Side-chain edits to a minibinder against Cmr5

The target was the CRISPR type III-B/RAMP module-associated protein Cmr5, from the TACK group.

Target sequence: MNNEYVKFAADIGRKVVGCVASDEGKKSEKANAYEQDKKAGLVRRAVDFPSLMLTAGFSSAFMFYLSKVENYKKLKNVLKYIESDDKKSLEDMCDEVKKDEGVGYTGYISILIKALKKIGKPIPNLDSLSDDKLYTELLNITDNVDFRDERLLLPYLYELKKVLEALPL

Starting binder sequence: SELSEEEEKELEELKEKFEELYKEFKEEMKKRELSYEDESALEFYDFAYVNIQKRKTSLRELKKIYIGLKIFINQ

Predicted complex (target, then binder):
């Protein structure tokens, strides 16, 4: 049904909201002029990716985000958290929601993997692979996503953008 | 998976056009105080320039990247 996009986005929002609860009293709304809200971290990656995908293609946009992923152990942990709420991985996920220029790419890549599964792309279990095999499988993903897949992804990514923008991150 | 000779030629010609446009872009960015959008474009197109040199990029995607940069420069 049409609510599958909303359910996807809400599930991701639920997984992220635990990261901001400890800092709710220190919201940065009054610092907008100095910090430019949503310019960094997972929320910024979610704002920017859909238009980058449309203007450059999924492969280039995905590889650009992947080039920013430095720690594949962290990526496997965040993948595990996104798929199964593995509490051992919560710290790594929460690092991705910080307003930091260097983070958010790992979190967003992990969410993209889940969205690709939602549109029916066959993706193996990534979080148990060695780093070399993981990178190879991520490259294989870029070879197997075409323009029709991009269009199927968009409603998931736009609902995600809306939900993440609404969170006090 | 495999390009025809015509498509291969078109790809190489487009890579050359993109390289020229990218150099124009870099020169333009040196002349101005960079906005957030300018910095974001620099990060992506710097990546794209290297990626196109090192990896096989589809003709479809290179066309998108070229047109996107052309639009960005011209606003």
């Amino acid at each position: 049904m049409n609510n599958e996009y909303v359910k996807f986005a809400a599930d991701i929002g639920r997984k992220v909201v635990g990261c901001v609860a400890s800092d709710e009293g220190k919201k940065s709304e009054k610092a907008n002029a100095y910090e430019q809200d949503k310019k960094a971290g997972l929320v910024r990656r979610a704002v920017d990716f859909p238009s980058l995908m449309l203007t450059a293609g999924f492969s280039s946009a995905f590889m650009f985000y992947l080039s920013k992923v430095e720690n594949y152990k962290k990526l496997k942990n965040v993948l595990k958290y996104i798929e199964s709420d593995d509490k051992k991985s919560l710290e790594d996920m929460c690092d991705e929601v910080k307003k930091d220029e260097g983070v958010g790419y790992t979190g967003y890549i992990s969410i993209l993997i889940k969205a690709l599964k939602k549109i029916g792309k066959p993706i193996p279990n990534l979080d148990s692979l060695s780093d070399d095999k993981l990178y190879t499988e991520l490259l294989n993903i870029t070879d197997n996503v075409d323009f029709r897949d991009e269009r199927l992804l968009l409603p998931y990514l736009y609902e995600l953008k809306k939900v993440l923008e609404a969170l006090p991150l | 998976s495999e390009l025809s000779e015509e498509e291969e030629k078109e790809l190489e010609e487009l890579k050359e056009k993109f390289e020229e446009l990218y150099k124009e872009f870099k020169e333009e960015m040196k002349k101005r105080e960079l906005s957030y959008e300018d910095e974001s474009a620099l990060e992506f197109y710097d990546f794209a320039y290297v990626n196109i040199q090192k990896r096989k990029t589809s003709l479809r995607e290179l066309k998108k990247i070229y047109i996107g940069l052309k639009i960005f420069i011209n606003q």

Every structure and outcome described here was predicted by computation, and none was measured in an experiment.

The first step was Y36W, in the binder's second helix, where Tyr36 lay against the target's Arg44 and hydrogen-bonded to it. Predicted affinity decreased sharply, so the start remained the parent sequence, the best design so far. The variant could not be placed reliably on the target, perhaps because the larger ring fitted poorly.

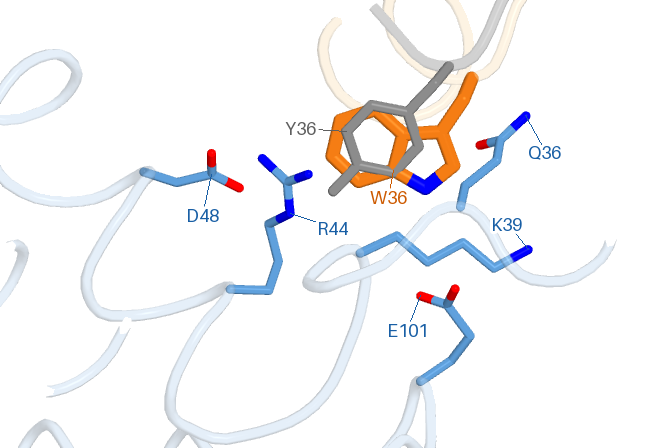
Y36W laid onto the earlier pose, with the old side chain gray, the new one orange, and target residues, including Lys39, Arg44 and Asp48, blue. Each close-up shows one of several predicted models, with close polar atoms joined by dashes; some don't hold up in repeat predictions, and the text doesn't count them.

The second step combined Y36A, removing that same ring from beside target Arg44, with L11Y, at a first-helix position without lasting target contact. The pair scored far above the parent sequence and replaced it. Binder Tyr11 stayed off the interface, while Ala36 made a backbone hydrogen bond with Arg44. Binder Glu61 gained contacts with target Ala56 and the Phe58 backbone, and binder Lys64 with target Thr55. The third helix may have settled better, but neither edit could be credited alone.

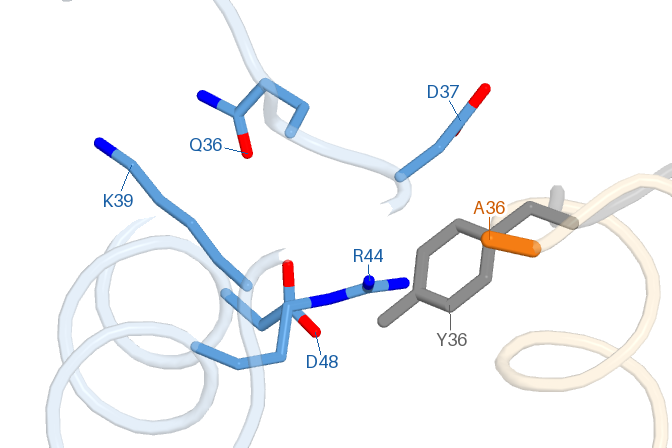
Y36A near target Lys39, Arg44 and Asp48.

Next came E43D with E61R. Binder Glu43, in the second helix, touched target Phe64 and formed a salt bridge with Lys68. Binder Glu61, in the third, rested on target Ala56, Gly57 and Ser59, hydrogen-bonding to the backbone from Phe58 to Ser60 and to the Ser60 side chain. Predicted affinity fell steeply, and the pair was dropped. No dependable pose emerged. Arginine might seem to suit the target's nearby Glu150, but it cannot accept hydrogen bonds from backbone amides, which probably mattered more.

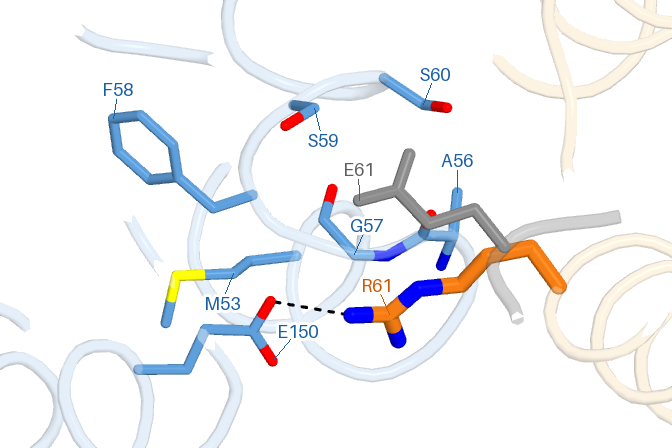
E61R with target Ala56 through Ser60 and Glu150.

The fourth step paired E43D, again beside target Phe64 and Lys68, with A36Y, where alanine had only its backbone bond with target Arg44. Predicted affinity increased, and both edits were carried forward. Binder Asp43 kept the glutamate's contacts, while Tyr36 leaned on Arg44 and hydrogen-bonded to target Asp48. That bond may have helped, although the edits were not separated. The result also pointed to E61R as the likelier problem in the previous step.

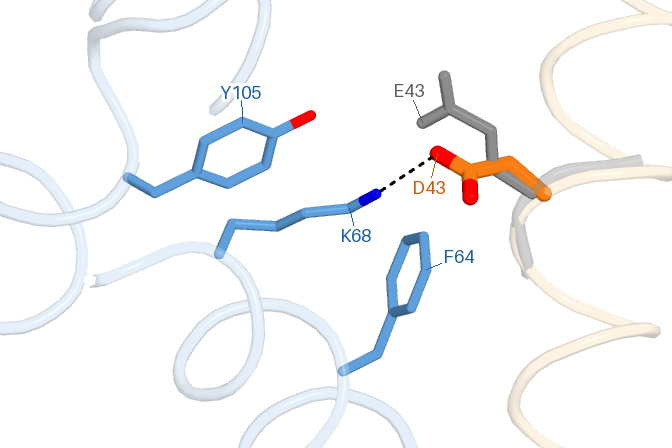
E43D beside target Phe64, Lys68 and Tyr105.

F44Y and I65N followed. Binder Phe44, in the second helix, nestled among target Leu52, Ala56, Ser60 and Phe64, and binder Ile65 met Ala56 from the third. This variant scored far below the parent sequence and was set aside. Its placement was uncertain, but both edits brought polar groups to a largely hydrophobic patch, where burying them would probably be costly.

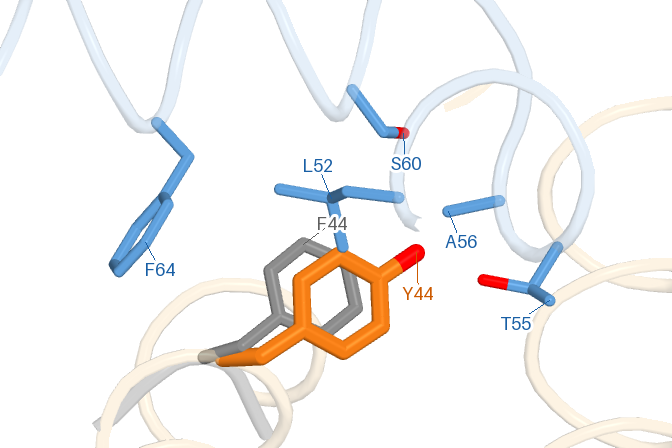
F44Y laid onto the earlier pose, near target Leu52, Ala56, Ser60 and Phe64.

The sixth step, D43K with E61I, replaced the binder acids that engaged target Lys68 and the Phe58 to Ser60 backbone. It was expected to reduce affinity greatly and was not kept. There was no trustworthy complex to inspect. Lysine may have repelled Lys68, and isoleucine had no side-chain atoms able to accept the backbone's hydrogen bonds.

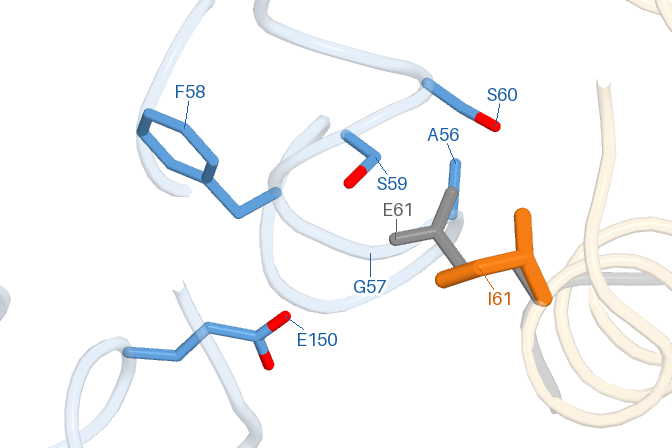
E61I laid onto the earlier pose, by target Ala56 through Ser60 and Glu150.

R60V changed a third-helix arginine that lay against target Phe147 and formed a salt bridge with Glu150. Predicted affinity decreased, so the arginine stayed. Valine held neither partner. Binder Lys64 paired with Glu150 instead, giving up target Thr55, Gly57 and the Leu54 backbone, an exchange that apparently compensated only in part.

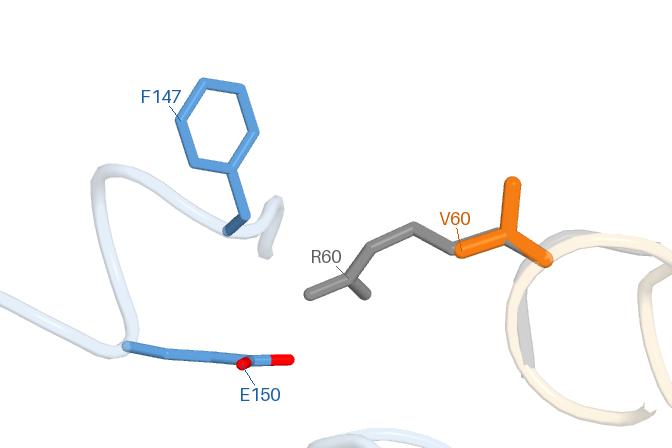
R60V with target Phe147 and Glu150.

The eighth step joined D43A, at the binder's contact with target Phe64 and Lys68, to F44Y, on the patch around target Leu52 and Ala56. The result scored far below the parent sequence, which was retained. Without a reliable pose, a lost salt bridge and a buried hydroxyl were both plausible causes.

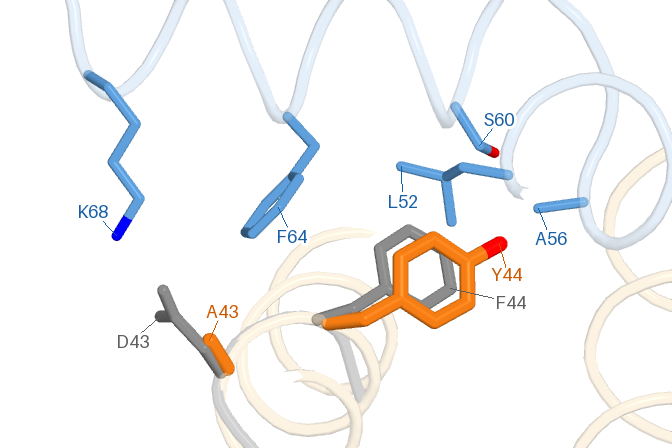
F44Y and D43A laid onto the earlier pose, near target Leu52, Ala56, Phe64 and Lys68.

F44Y was then combined with F47G. Binder Phe47 touched target Met63 and Ser67, and shared target Phe64 with binder Phe44. Predicted affinity decreased greatly, and neither edit was adopted. No clear binding position was found. Glycine removed a ring and may have loosened the helix. F44Y had accompanied a large loss each time, making it suspect, although it was never tried alone.

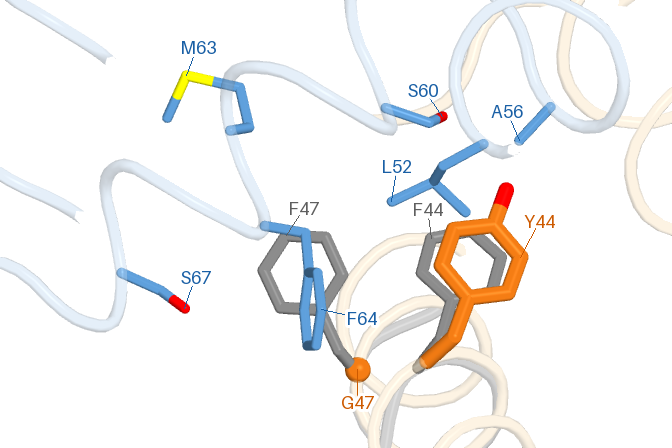
F44Y and F47G laid onto the earlier pose, near target Leu52, Met63, Phe64 and Ser67.

The tenth step was S40L, at a second-helix serine with no persistent target contact. This edit was expected to enhance affinity, and it entered the parent sequence. Binder Leu40 reached target Asp48 and Phe64, while binder Tyr36 gained contact with target Lys39. Leucine, which suits helices, probably extended the hydrophobic face one turn from binder Phe44.

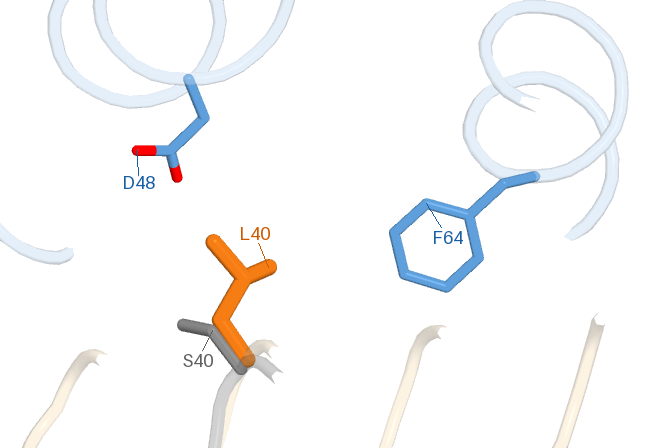
S40L beside target Asp48 and Phe64.

D43L then replaced the binder aspartate that touched target Phe64 and paired with Lys68. It scored far below the parent sequence and was discarded. The variant could not be positioned with confidence. As a lone edit, it suggested that the negative charge mattered more here than extra hydrophobic surface beside Phe64.

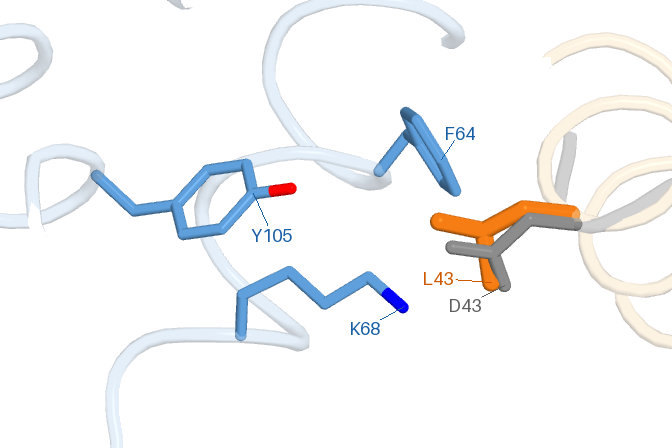
D43L laid onto the earlier pose, beside target Phe64, Lys68 and Tyr105.

The twelfth step was Y36D. By then, binder Tyr36 rested on target Lys39 and Arg44 and hydrogen-bonded to Arg44 and Asp48. A large decrease in predicted affinity left the tyrosine in place. Aspartate still touched Arg44, with a backbone hydrogen bond and a salt bridge, but lost Lys39 and Asp48. The new charge pair apparently could not replace the ring's wider reach.

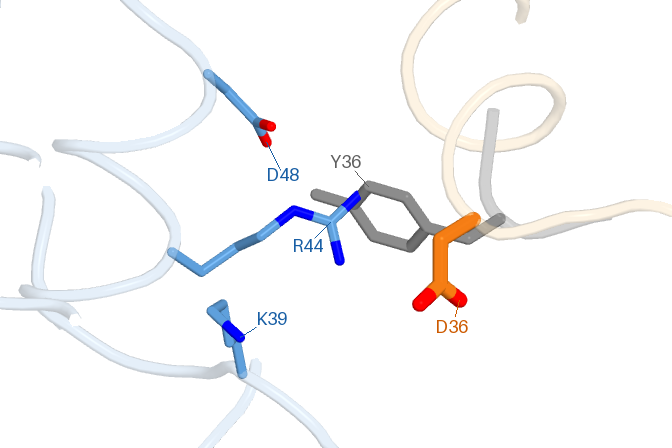
Y36D among target Lys39, Arg44 and Asp48.

D43E and E61N came next, altering the binder's partners for target Lys68 and for the stretch from Ala56 to Ser60. Together they were expected to reduce affinity sharply, and were not retained. Binder Glu43 touched target Phe64 without the salt bridge, and Asn61 only grazed target Ser59 and Ser60. Binder Lys64 also lost target Gly57 and the Leu54 backbone. Since glutamate had served at position 43 earlier, the shorter, neutral Asn61 was the likelier cause.

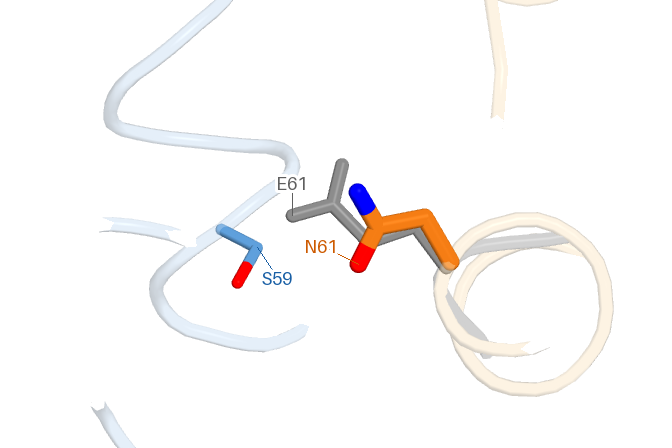
E61N near target Ser59, with the old binder laid onto the new pose.

The fourteenth step combined F47W, over target Met63, Phe64 and Ser67, with K64E. Binder Lys64 had hydrogen-bonded to the target's Leu54 backbone and lain along Thr55, Ala56 and Gly57. The variant scored far below the parent sequence and went no further. Binder Trp47 kept its neighbors and added a hydrogen bond to Ser67, but Glu64 lost the lysine's contacts and sat near target Glu150. The binder shifted, trading several contacts elsewhere. Repulsion between those acids may have contributed, though the larger ring could have too.

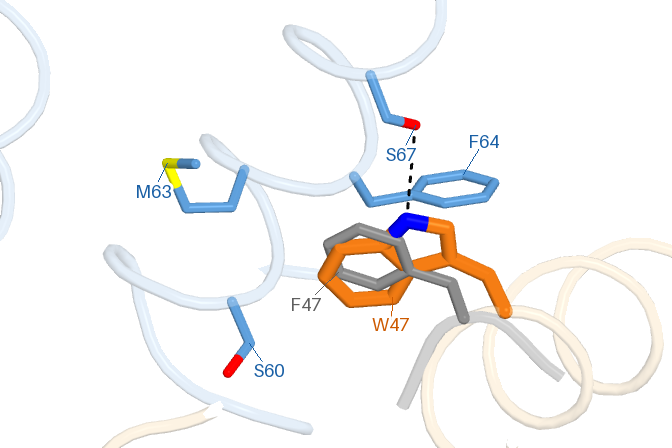
F47W against target Ser60, Met63, Phe64 and Ser67.

F44I and R60L then changed the binder's ring on the target's Leu52 patch and its arginine at target Phe147 and Glu150. Predicted affinity dropped steeply, leaving the parent sequence unchanged. No convincing pose resulted. Branched isoleucine may have filled the ring's space poorly, and leucine could not form a salt bridge.

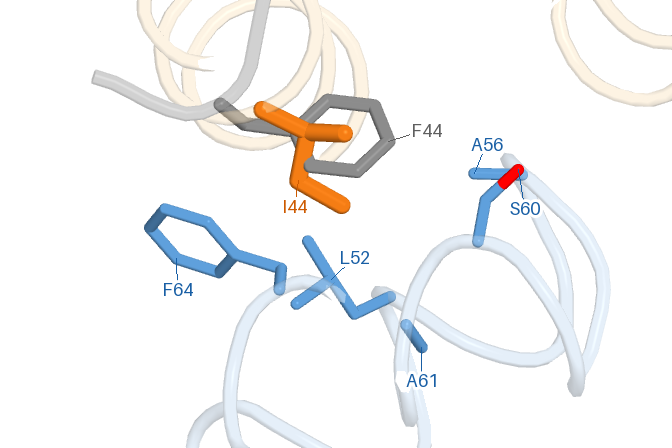
F44I among target Leu52, Ala56, Ser60 and Phe64.

The sixteenth step paired Y36D, at the contact with target Lys39, Arg44 and Asp48, with R60F, facing target Phe147 and Glu150. It scored far below the parent sequence and was rejected. Binder Asp36 held only Arg44, and Phe60 found no stable partner. Binder Leu40 also lost target Phe64, and Glu61 lost target Ala56 and Gly57, suggesting a loosening across both helices.

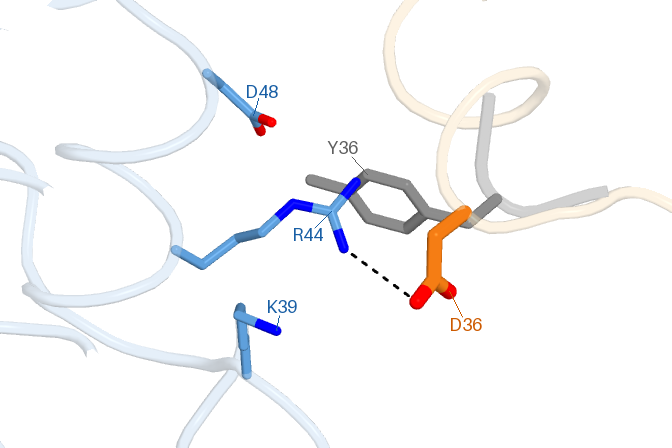
Y36D with target Lys39, Arg44 and Asp48.

The best design overall came from the tenth step. It differed from the start by L11Y, S40L and E43D, scored far above it, and had a confidently predicted interface.

Best binder sequence: SELSEEEEKEYEELKEKFEELYKEFKEEMKKRELSYEDELALDFYDFAYVNIQKRKTSLRELKKIYIGLKIFINQ

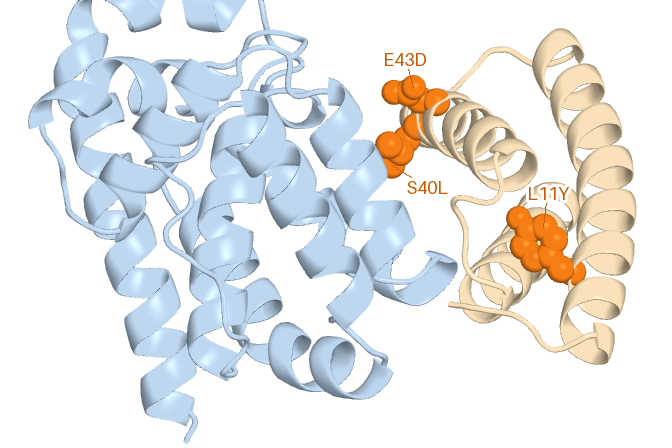
The whole final complex, with the target pale blue, the binder pale orange, and side chains that differ from the start as orange spheres.

The predictions favored a binder that met Cmr5 with its second and third helices. At the center they favored hydrophobic side chains: binder Leu40, Phe44 and Phe47 around target Phe64, with binder Phe44 and Ile65 covering target Ala56. Beside these, the best design used tyrosine at position 36 to span target Lys39, Arg44 and Asp48, although alanine was workable there, and an acid at 43 for target Lys68. On the third helix, the favored residues were Arg60 for target Phe147 and Glu150, Glu61 for the target backbone from Phe58 to Ser60, and Lys64 for the target's Leu54 backbone. Binder Tyr11 had no contact to explain any benefit.

Single edits argued against tryptophan or aspartate at binder position 36, leucine at 43 and valine at 60. Paired edits argued, less directly, against replacing Phe44, Phe47 or Glu61, making position 65 polar, or reversing the charge at 43 or 64.